Designing a minibinder against a CheY-like chemotaxis protein from Paraburkholderia

The surface this binder covers is mostly one helix of a CheY-like chemotaxis protein from Paraburkholderia. It offers a hydrophobic stretch followed by acidic side chains, with a proline-containing loop to one side and a tryptophan and more acids to the other. The structures and outcomes below all come from a model, so they are plausible predictions that nobody has measured.

Target sequence: MEPGTDIQGRRVLIVEDDFVVAQALCGLIEDAGAKVIGPIGWLDEALAYVRSNEDKFDSAVLDVNLHGEKSYAIADWLVERNVRFVFTTGYGADALDPAYASYPRCEKPFDPHVLFRAIASRAP

Starting binder, 68 residues: SRRRRRLERLVDELEEILRRMRSEADVRRARRKFAQVYQVLVIIRDEAAARRHGERLIAVARERGLAR

Folding the sequences together gives this model.
Amino acid sequence: MEPGTDIQGRRVLIVEDDFVVAQALCGLIEDAGAKVIGPIGWLDEALAYVRSNEDKFDSAVLDVNLHGEKSYAIADWLVERNVRFVFTTGYGADALDPAYASYPRCEKPFDPHVLFRAIASRAP
Amino acid sequence: SRRRRRLERLVDELEEILRRMRSEADVRRARRKFAQVYQVLVIIRDEAAARRHGERLIAVARERGLAR
């Protein structure tokens, strides 16, 4: 089976606090044929969004650190509803809390193939 | 340098797109240009330049109501 990097038709929520990185990520995802939801750069706004719009997206790219706040509350929400997601970590690799270490992760700067595989498929 | 001149041109072009942005096609065009800017920023690995250009771009976006 080919490695799963096909995200065409996915609806991807983007939570990323760096403006340039967020817009670049949106461009990468749109070019791959997926729909972008967001981007949202603040924890409070992202929490409000997912709680009110759970039917609008089917996967997420989730920055670990949002202006100094960890995004784990969003990850908890996503896990509970079985929504696929990938953590993104900043340059120099912010340590993930061990409780979250088993979830997919992509370091910045992004390799698009690593990123897309993480949200397209869980299987090898 | 050649890469820095390319970066400055890309950022100038992106700023112009942001200032004139009207449609979803413009949004998609901006995002593709952001991807190009990001790629060059990654290559040159100059944190001061990245901060300077990032601050410039977000300032324009804030003027247009595109960012918090």
């Amino acid at each position: 089976m080919e490695p799963g990097t096909d995200i065409q038709g996915r609806r991807v929520l983007i939570v990323e606090d760096d403006f340039v990185v967020a817009q670049a990520l949106c461009g990468l995802i749109e070019d791959a044929g997926a729909k972008v939801i967001g981007p949202i750069g603040w924890l409070d706004e992202a929490l409000a969004y997912v709680r009110s719009n759970e039917d609008k997206f089917d996967s997420a790219v989730l920055d670990v650190n949002l202006h100094g706040e960890k995004s784990y509350a969003i990850a908890d929400w996503l896990v509970e509803r079985n929504v696929r997601f990938v953590f993104t970590t900043g340059y120099g690799a912010d340590a993930l809390d061990p409780a979250y270490a088993s979830y997919p992760r992509c370091e910045k700067p992004f390799d698009p193939h690593v990123l897309f595989r993480a949200i397209a498929s869980r299987a090898p | 340098s050649r890469r820095r001149r390319r970066l400055e041109r890309l950022v100038d072009e992106l700023e112009e797109i942001l200032r004139r942005m009207r449609s979803e096609a413009d949004v998609r065009r901006a995002r593709r240009k952001f991807a190009q800017v990001y790629q060059v920023l990654v290559i040159i690995r100059d944190e001061a330049a990245a901060r300077r250009h990032g601050e410039r771009l977000i300032a324009v976006a804030r003027e247009r109501g595109l960012a918090r």

The binder's second helix lays Phe34, Ala35, Tyr38 and Val42 across the target's Phe19, Val20, Val21, Ala24 and Pro109, while its Arg31 and Arg32 pair with the target's Glu30 and Asp31. The binder's Ile58, Ala61 and Ala67 gather around target Phe19, and its terminal Arg68 reaches target Trp42, Asp44 and Glu45. Every substitution is made in the binder and compared with the current lead, which at first is this starting sequence.

1. Swapped into the current lead, Asp12Glu does not appreciably alter predicted binding. The position lies in the binder's first helix, where neither acid makes steady contact with the target, so an extra methylene probably matters little. The substitution is not kept.

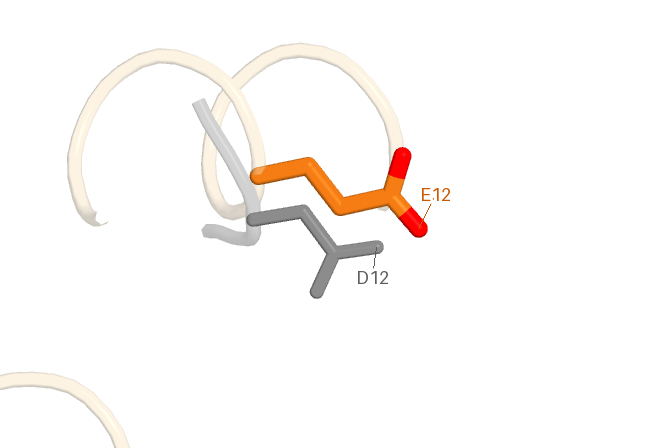
Asp12Glu, with the old side chain in gray and the new one in orange; target residues, blue in these close-ups, are too distant to appear here. The close-ups each come from a single predicted structure, whose polar contacts are dashed; the text counts only contacts that most of the models share.

2. With Arg28Ser, Arg32Pro and Arg68Lys, the modelled complex weakens greatly. Ser28 gives up a faint contact with target Glu30, and Pro32 loses the salt bridge to target Asp31. Lys68 still pairs with target Glu45 but no longer reaches Trp42 or Asp44 beside it. Proline could also distort the second helix, though the three effects cannot be separated.

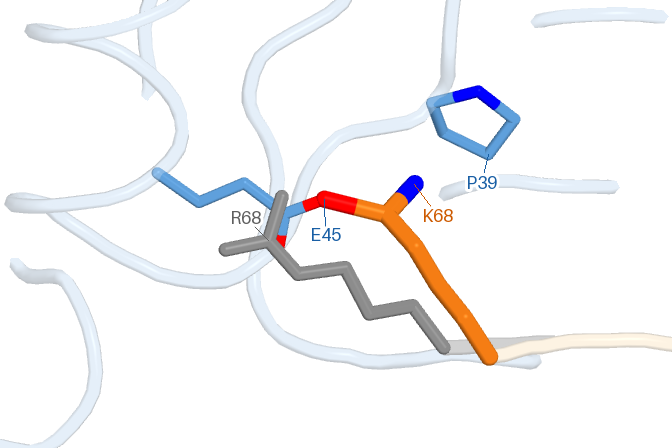
Arg68Lys near target Pro39 and Glu45, with the old binder laid onto the new pose.

3. The Arg28Trp, Phe34Tyr and Tyr38His variant, set against the current lead, is predicted to be a much weaker binder. Trp28 only grazes target Glu30, as the arginine does. Tyr34 loses target Phe19, and the smaller His38 keeps target Ala24 but loses Val21 and Pro109. The binder also shifts, taking its Ala61 and Ala67 off target Phe19. More polar rings may seat less well on this hydrophobic patch.

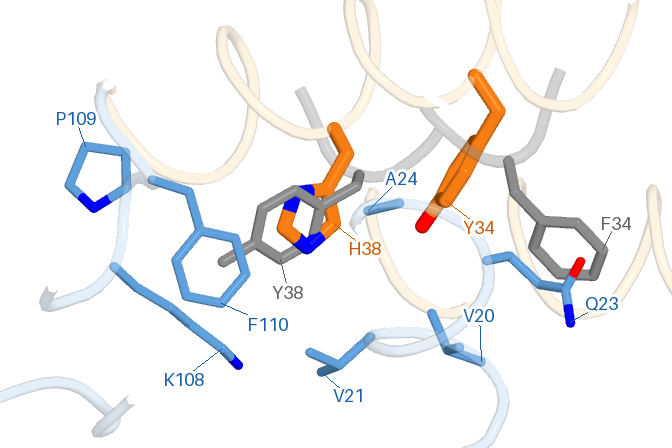
Phe34Tyr and Tyr38His with target Val20, Val21, Gln23, Ala24 and Pro109.

4. If the binder takes on Arg31His, Arg32Tyr and Arg68Gln, its engagement with the target is expected to be severely impaired. The model finds no reliable placement, so the new contacts are unknown. The three arginines supply the lead's salt bridges to target Glu30, Asp31, Asp44 and Glu45, and removing that much complementary charge is a plausible cause.

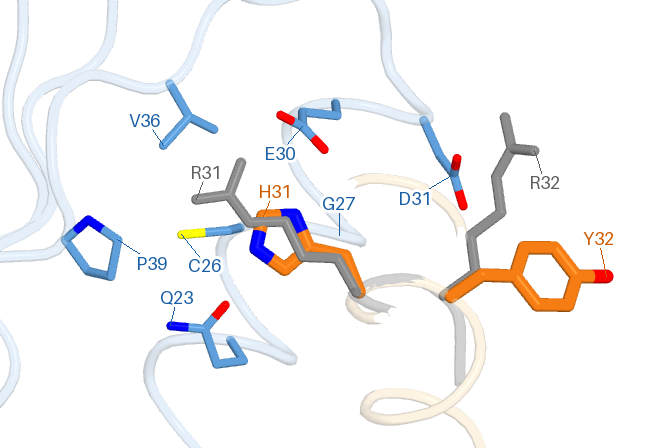
Arg31His and Arg32Tyr near target Gln23, Glu30 and Asp31, with the variant laid onto the earlier pose.

5. Next is Arg31Gln alone: computed binding deteriorates sharply versus the current lead. Glutamine preserves the hydrogen bond to target Gln23 and the packing against target Cys26, but loses all contact with target Glu30, including the salt bridge. This single substitution suggests that a polar side chain is not enough here, and that arginine's charge and reach both count.

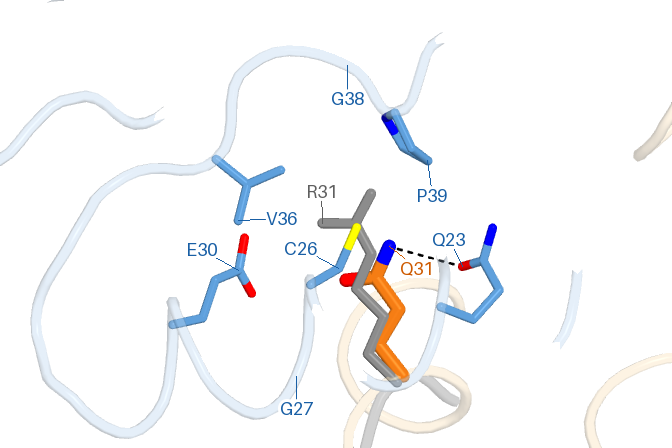
Arg31Gln among target Gln23, Cys26, Gly27 and Glu30.

6. If we introduce Arg28Leu, Arg32Glu and Leu66Ile, the model gives much looser binding. Leu28 still skims target Glu30, Glu32 cannot make the salt bridge to target Asp31, and Ile66 loses a marginal contact with target Phe19. Removing two positive charges and adding a negative one beside an acidic surface is probably unfavorable, but no one substitution can be blamed.

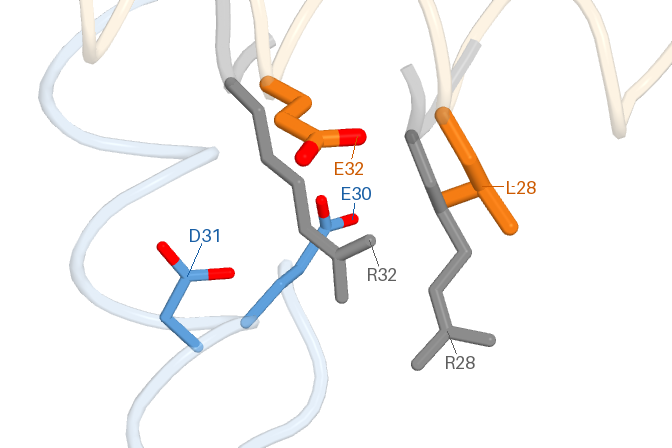
Arg32Glu and Arg28Leu near target Glu30 and Asp31.

7. Placed in the current lead, Phe34Ser, Tyr38Leu and Leu57Lys badly impair predicted binding. No dependable complex emerges. In the lead, the two rings cover the target from Phe19 to Ala24 and across to Pro109, with binder Leu57 at the fringe of target Phe19 and Val20. Shrinking both rings and adding a charge nearby likely dismantles the hydrophobic center of the interface.

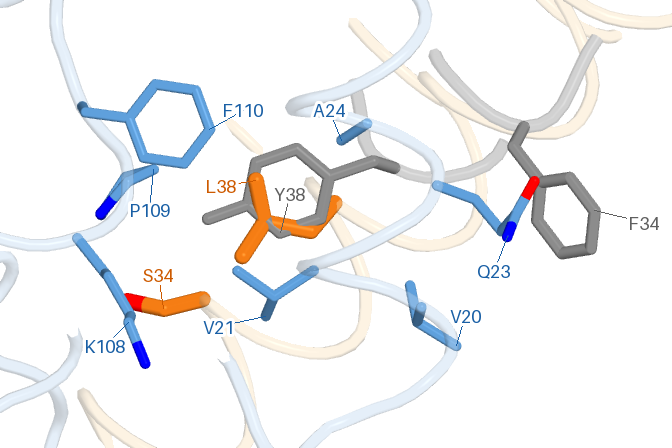
Tyr38Leu and Phe34Ser with target Val20, Val21, Gln23, Ala24 and Pro109.

8. Owing to Leu66Arg, the predicted complex weakens greatly. Leu66, in the binder's tail, only brushes target Phe19, and arginine makes no steady contact. Its neighbors suffer too: binder Ala67 leaves target Phe19, and Arg68 loses its salt bridge to target Glu45. Binder Tyr38 gains contact with target Phe110, apparently without compensating. The leucine may help position the tail.

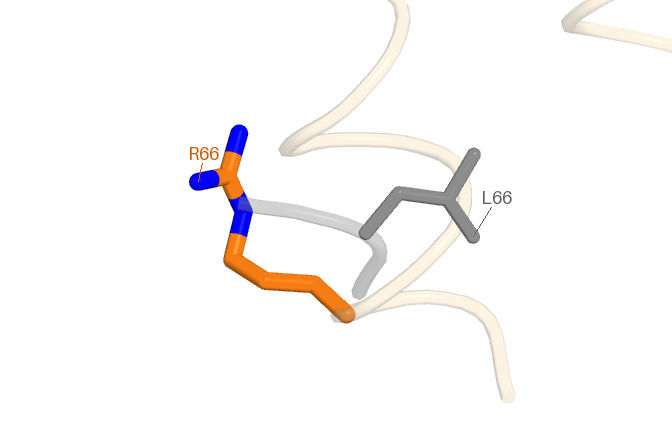
Leu66Arg, with the old binder laid onto the new pose and no target residue close enough to draw.

9. The Arg31Ala, Arg32Ala and Ala61Tyr variant is computed to bind far more weakly than the current lead. The model cannot settle on a pose. The alanines remove the charges facing target Glu30 and Asp31, while tyrosine may crowd the spot where the binder's third helix meets target Phe19. Given design 5, losing binder Arg31 could be enough by itself.

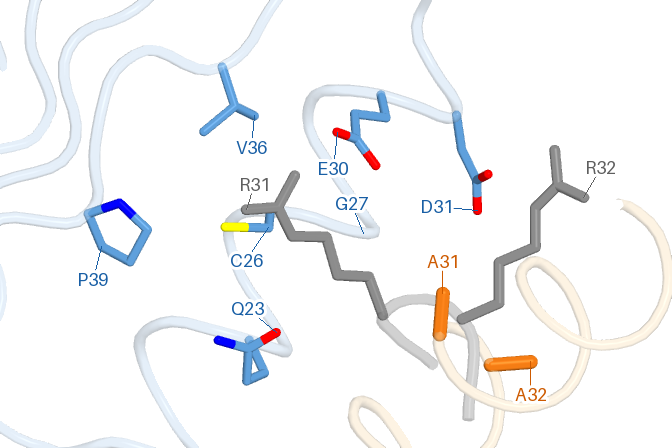
Arg31Ala and Arg32Ala near target Gln23, Cys26, Glu30 and Asp31.

10. If the binder takes on Gln36Glu, Ile43Gly and Ala61Pro, its modelled engagement is impaired. Binder positions 36 and 43 have no steady target contact before or after. Pro61 still rests on target Phe19, but binder Ala67 slips off that ring, while Tyr38 picks up target Phe110. Glycine and proline both tend to destabilize helices, so the cost may lie in the binder's own structure.

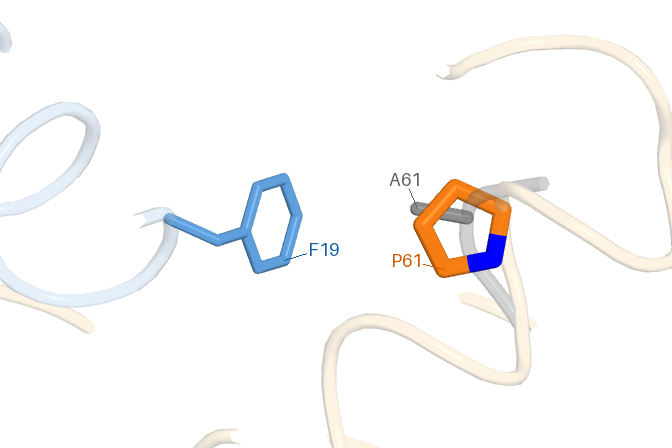
Ala61Pro beside target Phe19.

11. Now Leu41Lys: predicted binding falls steeply versus the current lead. Either side chain makes only glancing contact with target Val20. Binder Arg32 loses its salt bridge to target Asp31, yet Tyr38 gains a hydrogen bond to the backbone of target Phe110, and Leu57 settles against target Val20. These contacts do not explain so large a drop. Perhaps a charge is poorly accommodated at this second-helix position beside the hydrophobic patch.

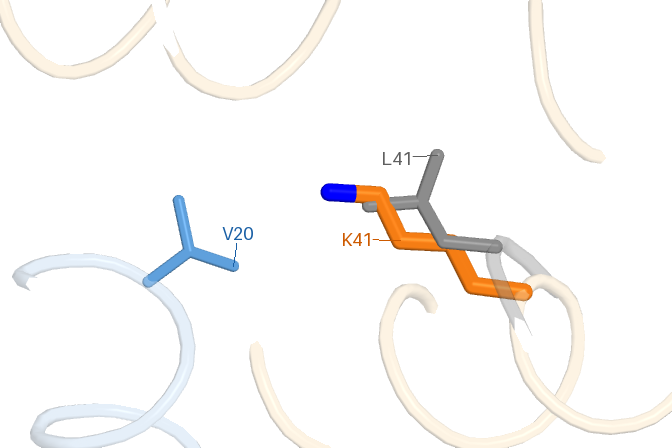
Leu41Lys near target Val20.

12. If we introduce Gly54Lys, we see tighter predicted binding. Glycine, in the third helix, hardly reaches target Val20. Lysine lays its hydrocarbon stem against that valine and forms a salt bridge with target Asp18, a good match for a site where a hydrophobic residue adjoins an acid. Binder Leu57 also closes onto target Val20. Binder Arg32 loses its salt bridge to target Asp31, so that pair looks dispensable. This design becomes the current lead.

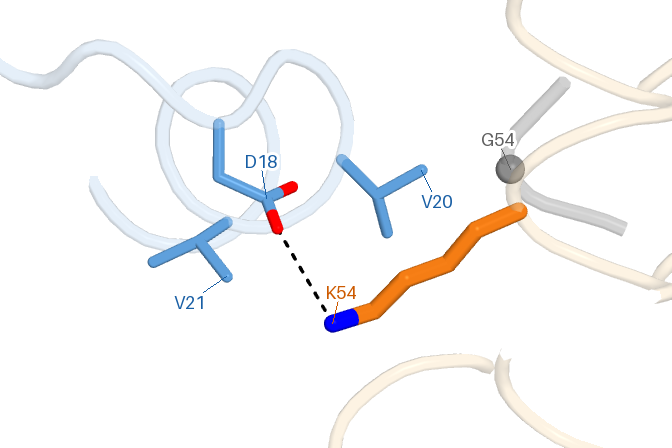
Gly54Lys with target Asp18, Val20 and Val21.

13. Swapped into the current lead, Ile58Val leaves predicted binding about the same. Both branched side chains sit against target Phe19 from the third helix, so isoleucine's additional carbon seems to contribute little. The lead retains Ile58.

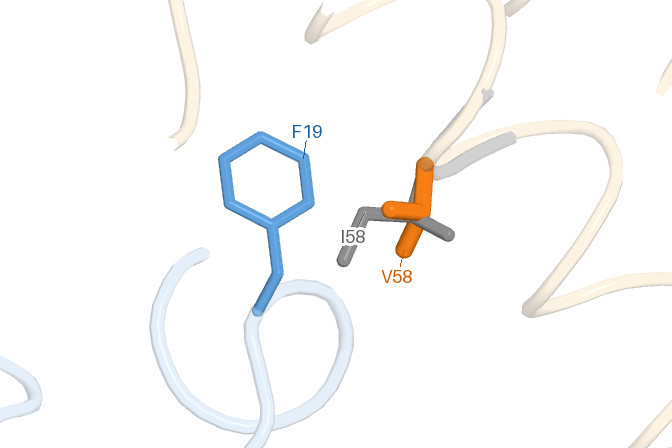
Ile58Val beside target Phe19.

14. With Phe34Tyr, Leu41Ile and Leu66Phe, the computed complex weakens. Tyr34 keeps the phenylalanine's contacts with target Phe19, Val20, Gln23 and Ala24. Binder position 41 stays clear of the target, Phe66 merely grazes target Phe19, and binder Arg32 even regains its salt bridge to target Asp31. The contacts offer no clear explanation, though burying tyrosine's hydroxyl could carry a cost.

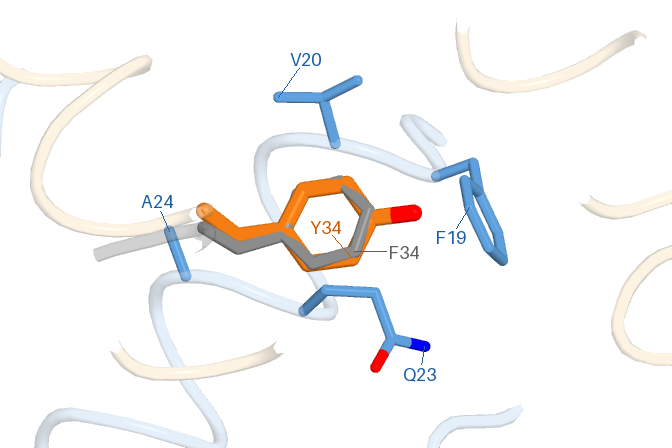
Phe34Tyr with target Phe19, Val20, Gln23 and Ala24.

15. The Arg31Tyr, Val42Leu and Arg68Glu variant, set against the current lead, is expected to be a far weaker binder. It has no trustworthy pose. Tyrosine cannot reproduce the salt bridge to target Glu30, and glutamate puts a like charge where the lead pairs with target Glu45. Both are plausible causes, leaving the effect of a larger leucine beside target Pro109 unknown.

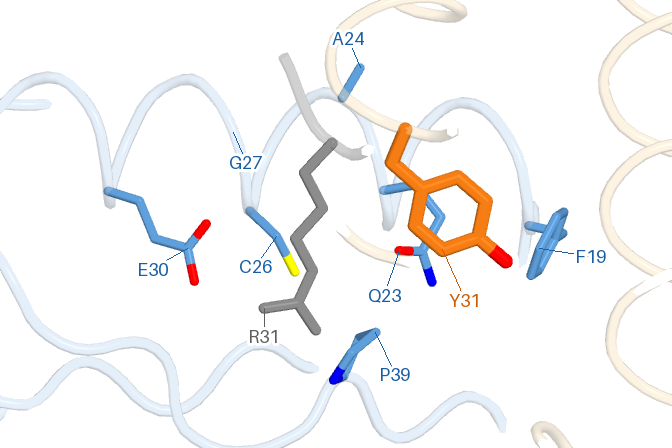
Arg31Tyr near target Gln23, Cys26 and Glu30, with the variant laid onto the earlier pose.

16. If the binder takes on Arg28Lys, Tyr38His and Ile58Leu, its predicted engagement is reduced. Lys28 keeps the faint contact with target Glu30, and Leu58 stays on target Phe19. His38 retains target Ala24, Pro109 and Phe110 and hydrogen bonds to the backbone of the last, while binder Glu47 meets target Tyr91. However, the histidine loses target Val21, as in design 3, hinting that the larger ring fills this space better.

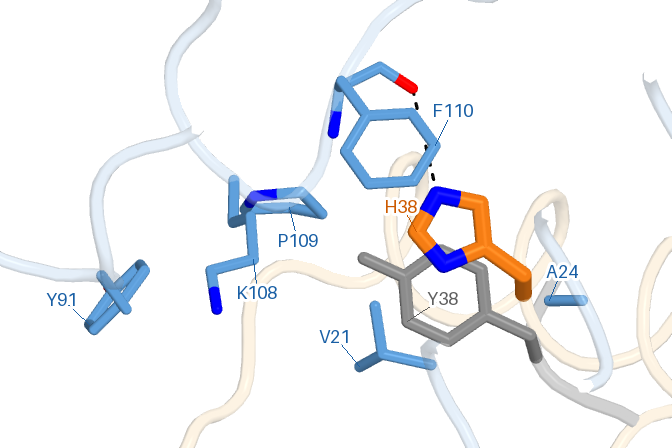
Tyr38His with target Val21, Ala24, Tyr91, Pro109 and Phe110.

17. Then Phe34Met, Leu57Tyr and Arg68Thr: modelled binding deteriorates severely versus the current lead. The binder's position becomes too uncertain to read contacts. Flexible methionine replaces the ring centered on the target helix, tyrosine adds bulk beside target Val20, and threonine lacks the length and charge that engage target Trp42 and Glu45. Any of these could contribute.

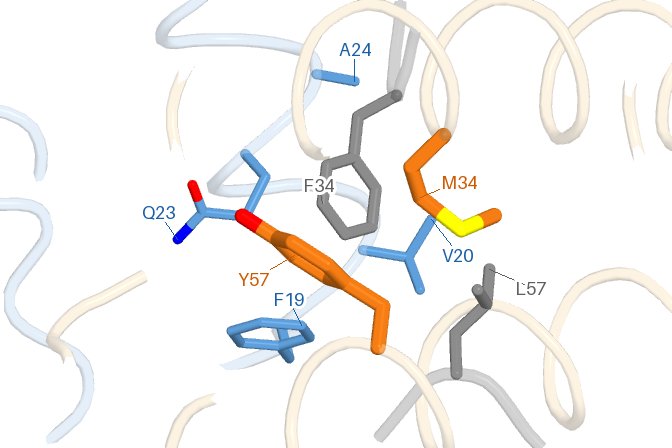
Phe34Met and Leu57Tyr near target Phe19, Val20, Gln23 and Ala24, with the variant laid onto the earlier pose.

18. If we introduce Gln39Leu, Val40Leu and Leu41Met, the prediction is tighter binding. None of the original three steadily contacts the target. Leu39 now packs against target Pro112, extending the hydrophobic interface, while Leu40 and Met41 remain out of contact. The new packing is an attractive explanation, but the other two might help by stabilizing the second helix. All three are carried into the new current lead.

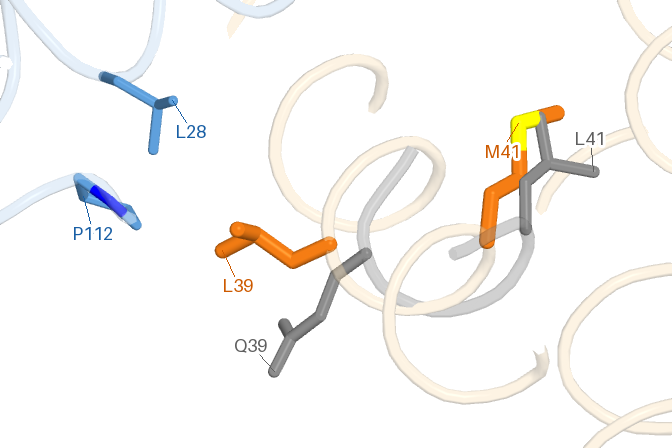
Gln39Leu and Leu41Met with target Leu28 and Pro112.

19. Swapped into the current lead, Arg28Gln, Arg31Val and Ala61Ser strongly impair predicted binding. Gln28 still skims target Glu30, and Ser61 stays on target Phe19. Val31 packs against target Cys26 and Gly27 but forfeits the salt bridge to Glu30, echoing design 5. Binder Lys54 also loses its packing on target Asp18. Binder Arg32 pairs with target Asp31 again, which evidently does not make up the difference.

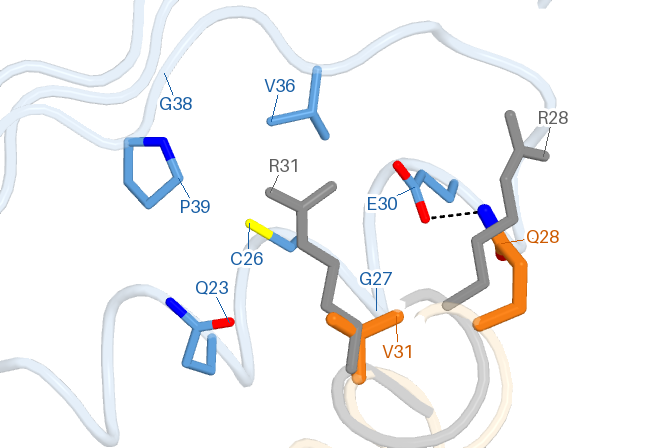
Arg31Val and Arg28Gln near target Gln23, Cys26, Gly27 and Glu30.

The best design overall is design 18, which carries Gln39Leu, Val40Leu, Leu41Met and Gly54Lys. It has a confidently modelled interface and is predicted to bind better than the starting sequence.

Final binder: SRRRRRLERLVDELEEILRRMRSEADVRRARRKFAQVYLLMVIIRDEAAARRHKERLIAVARERGLAR

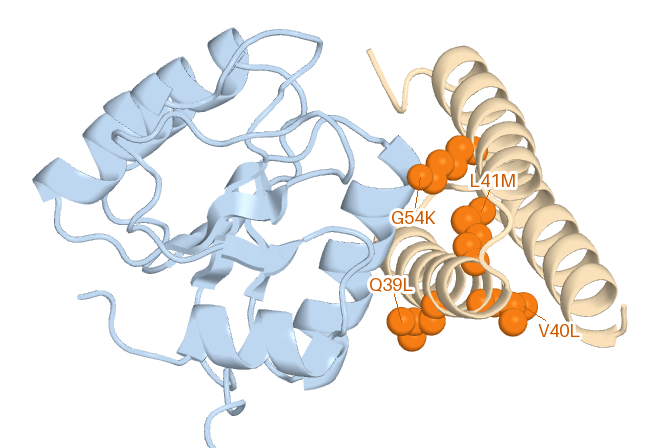
The whole final complex, with the target in pale blue, the binder in pale orange and the side chains that differ from the start as orange spheres.

For this target, the predictions favor a hydrophobic center bordered by positive charges. In the center, binder Phe34 covers target Phe19, Val20, Gln23 and Ala24, and binder Tyr38 spans from target Val21 to Pro109 and Phe110, hydrogen bonding to the latter's backbone. Every design replacing either ring fares worse, although always alongside other substitutions. Aliphatic side chains complete the patch: binder Leu39 on target Pro112, Val42 on Pro109, Leu57 on Val20, and Ala61, Ala67 and either Ile58 or Val58 around Phe19.

At the border, the clearest computed preferences are binder Arg31 facing target Glu30 and binder Lys54 facing target Asp18, each supported by a single substitution. Binder Arg68 also looks worth keeping for target Trp42, Asp44 and Glu45, though it is never tested alone, whereas the salt bridge from binder Arg32 appears optional.

The predictions argue against neutralizing binder position 31 and, less directly, against putting acids opposite the target's acids or prolines and glycines into the binder's helices. Added positive charge seems to help where it finds an acidic partner: lysine at binder position 41 and arginine at 66 find none, and both positions are better left hydrophobic.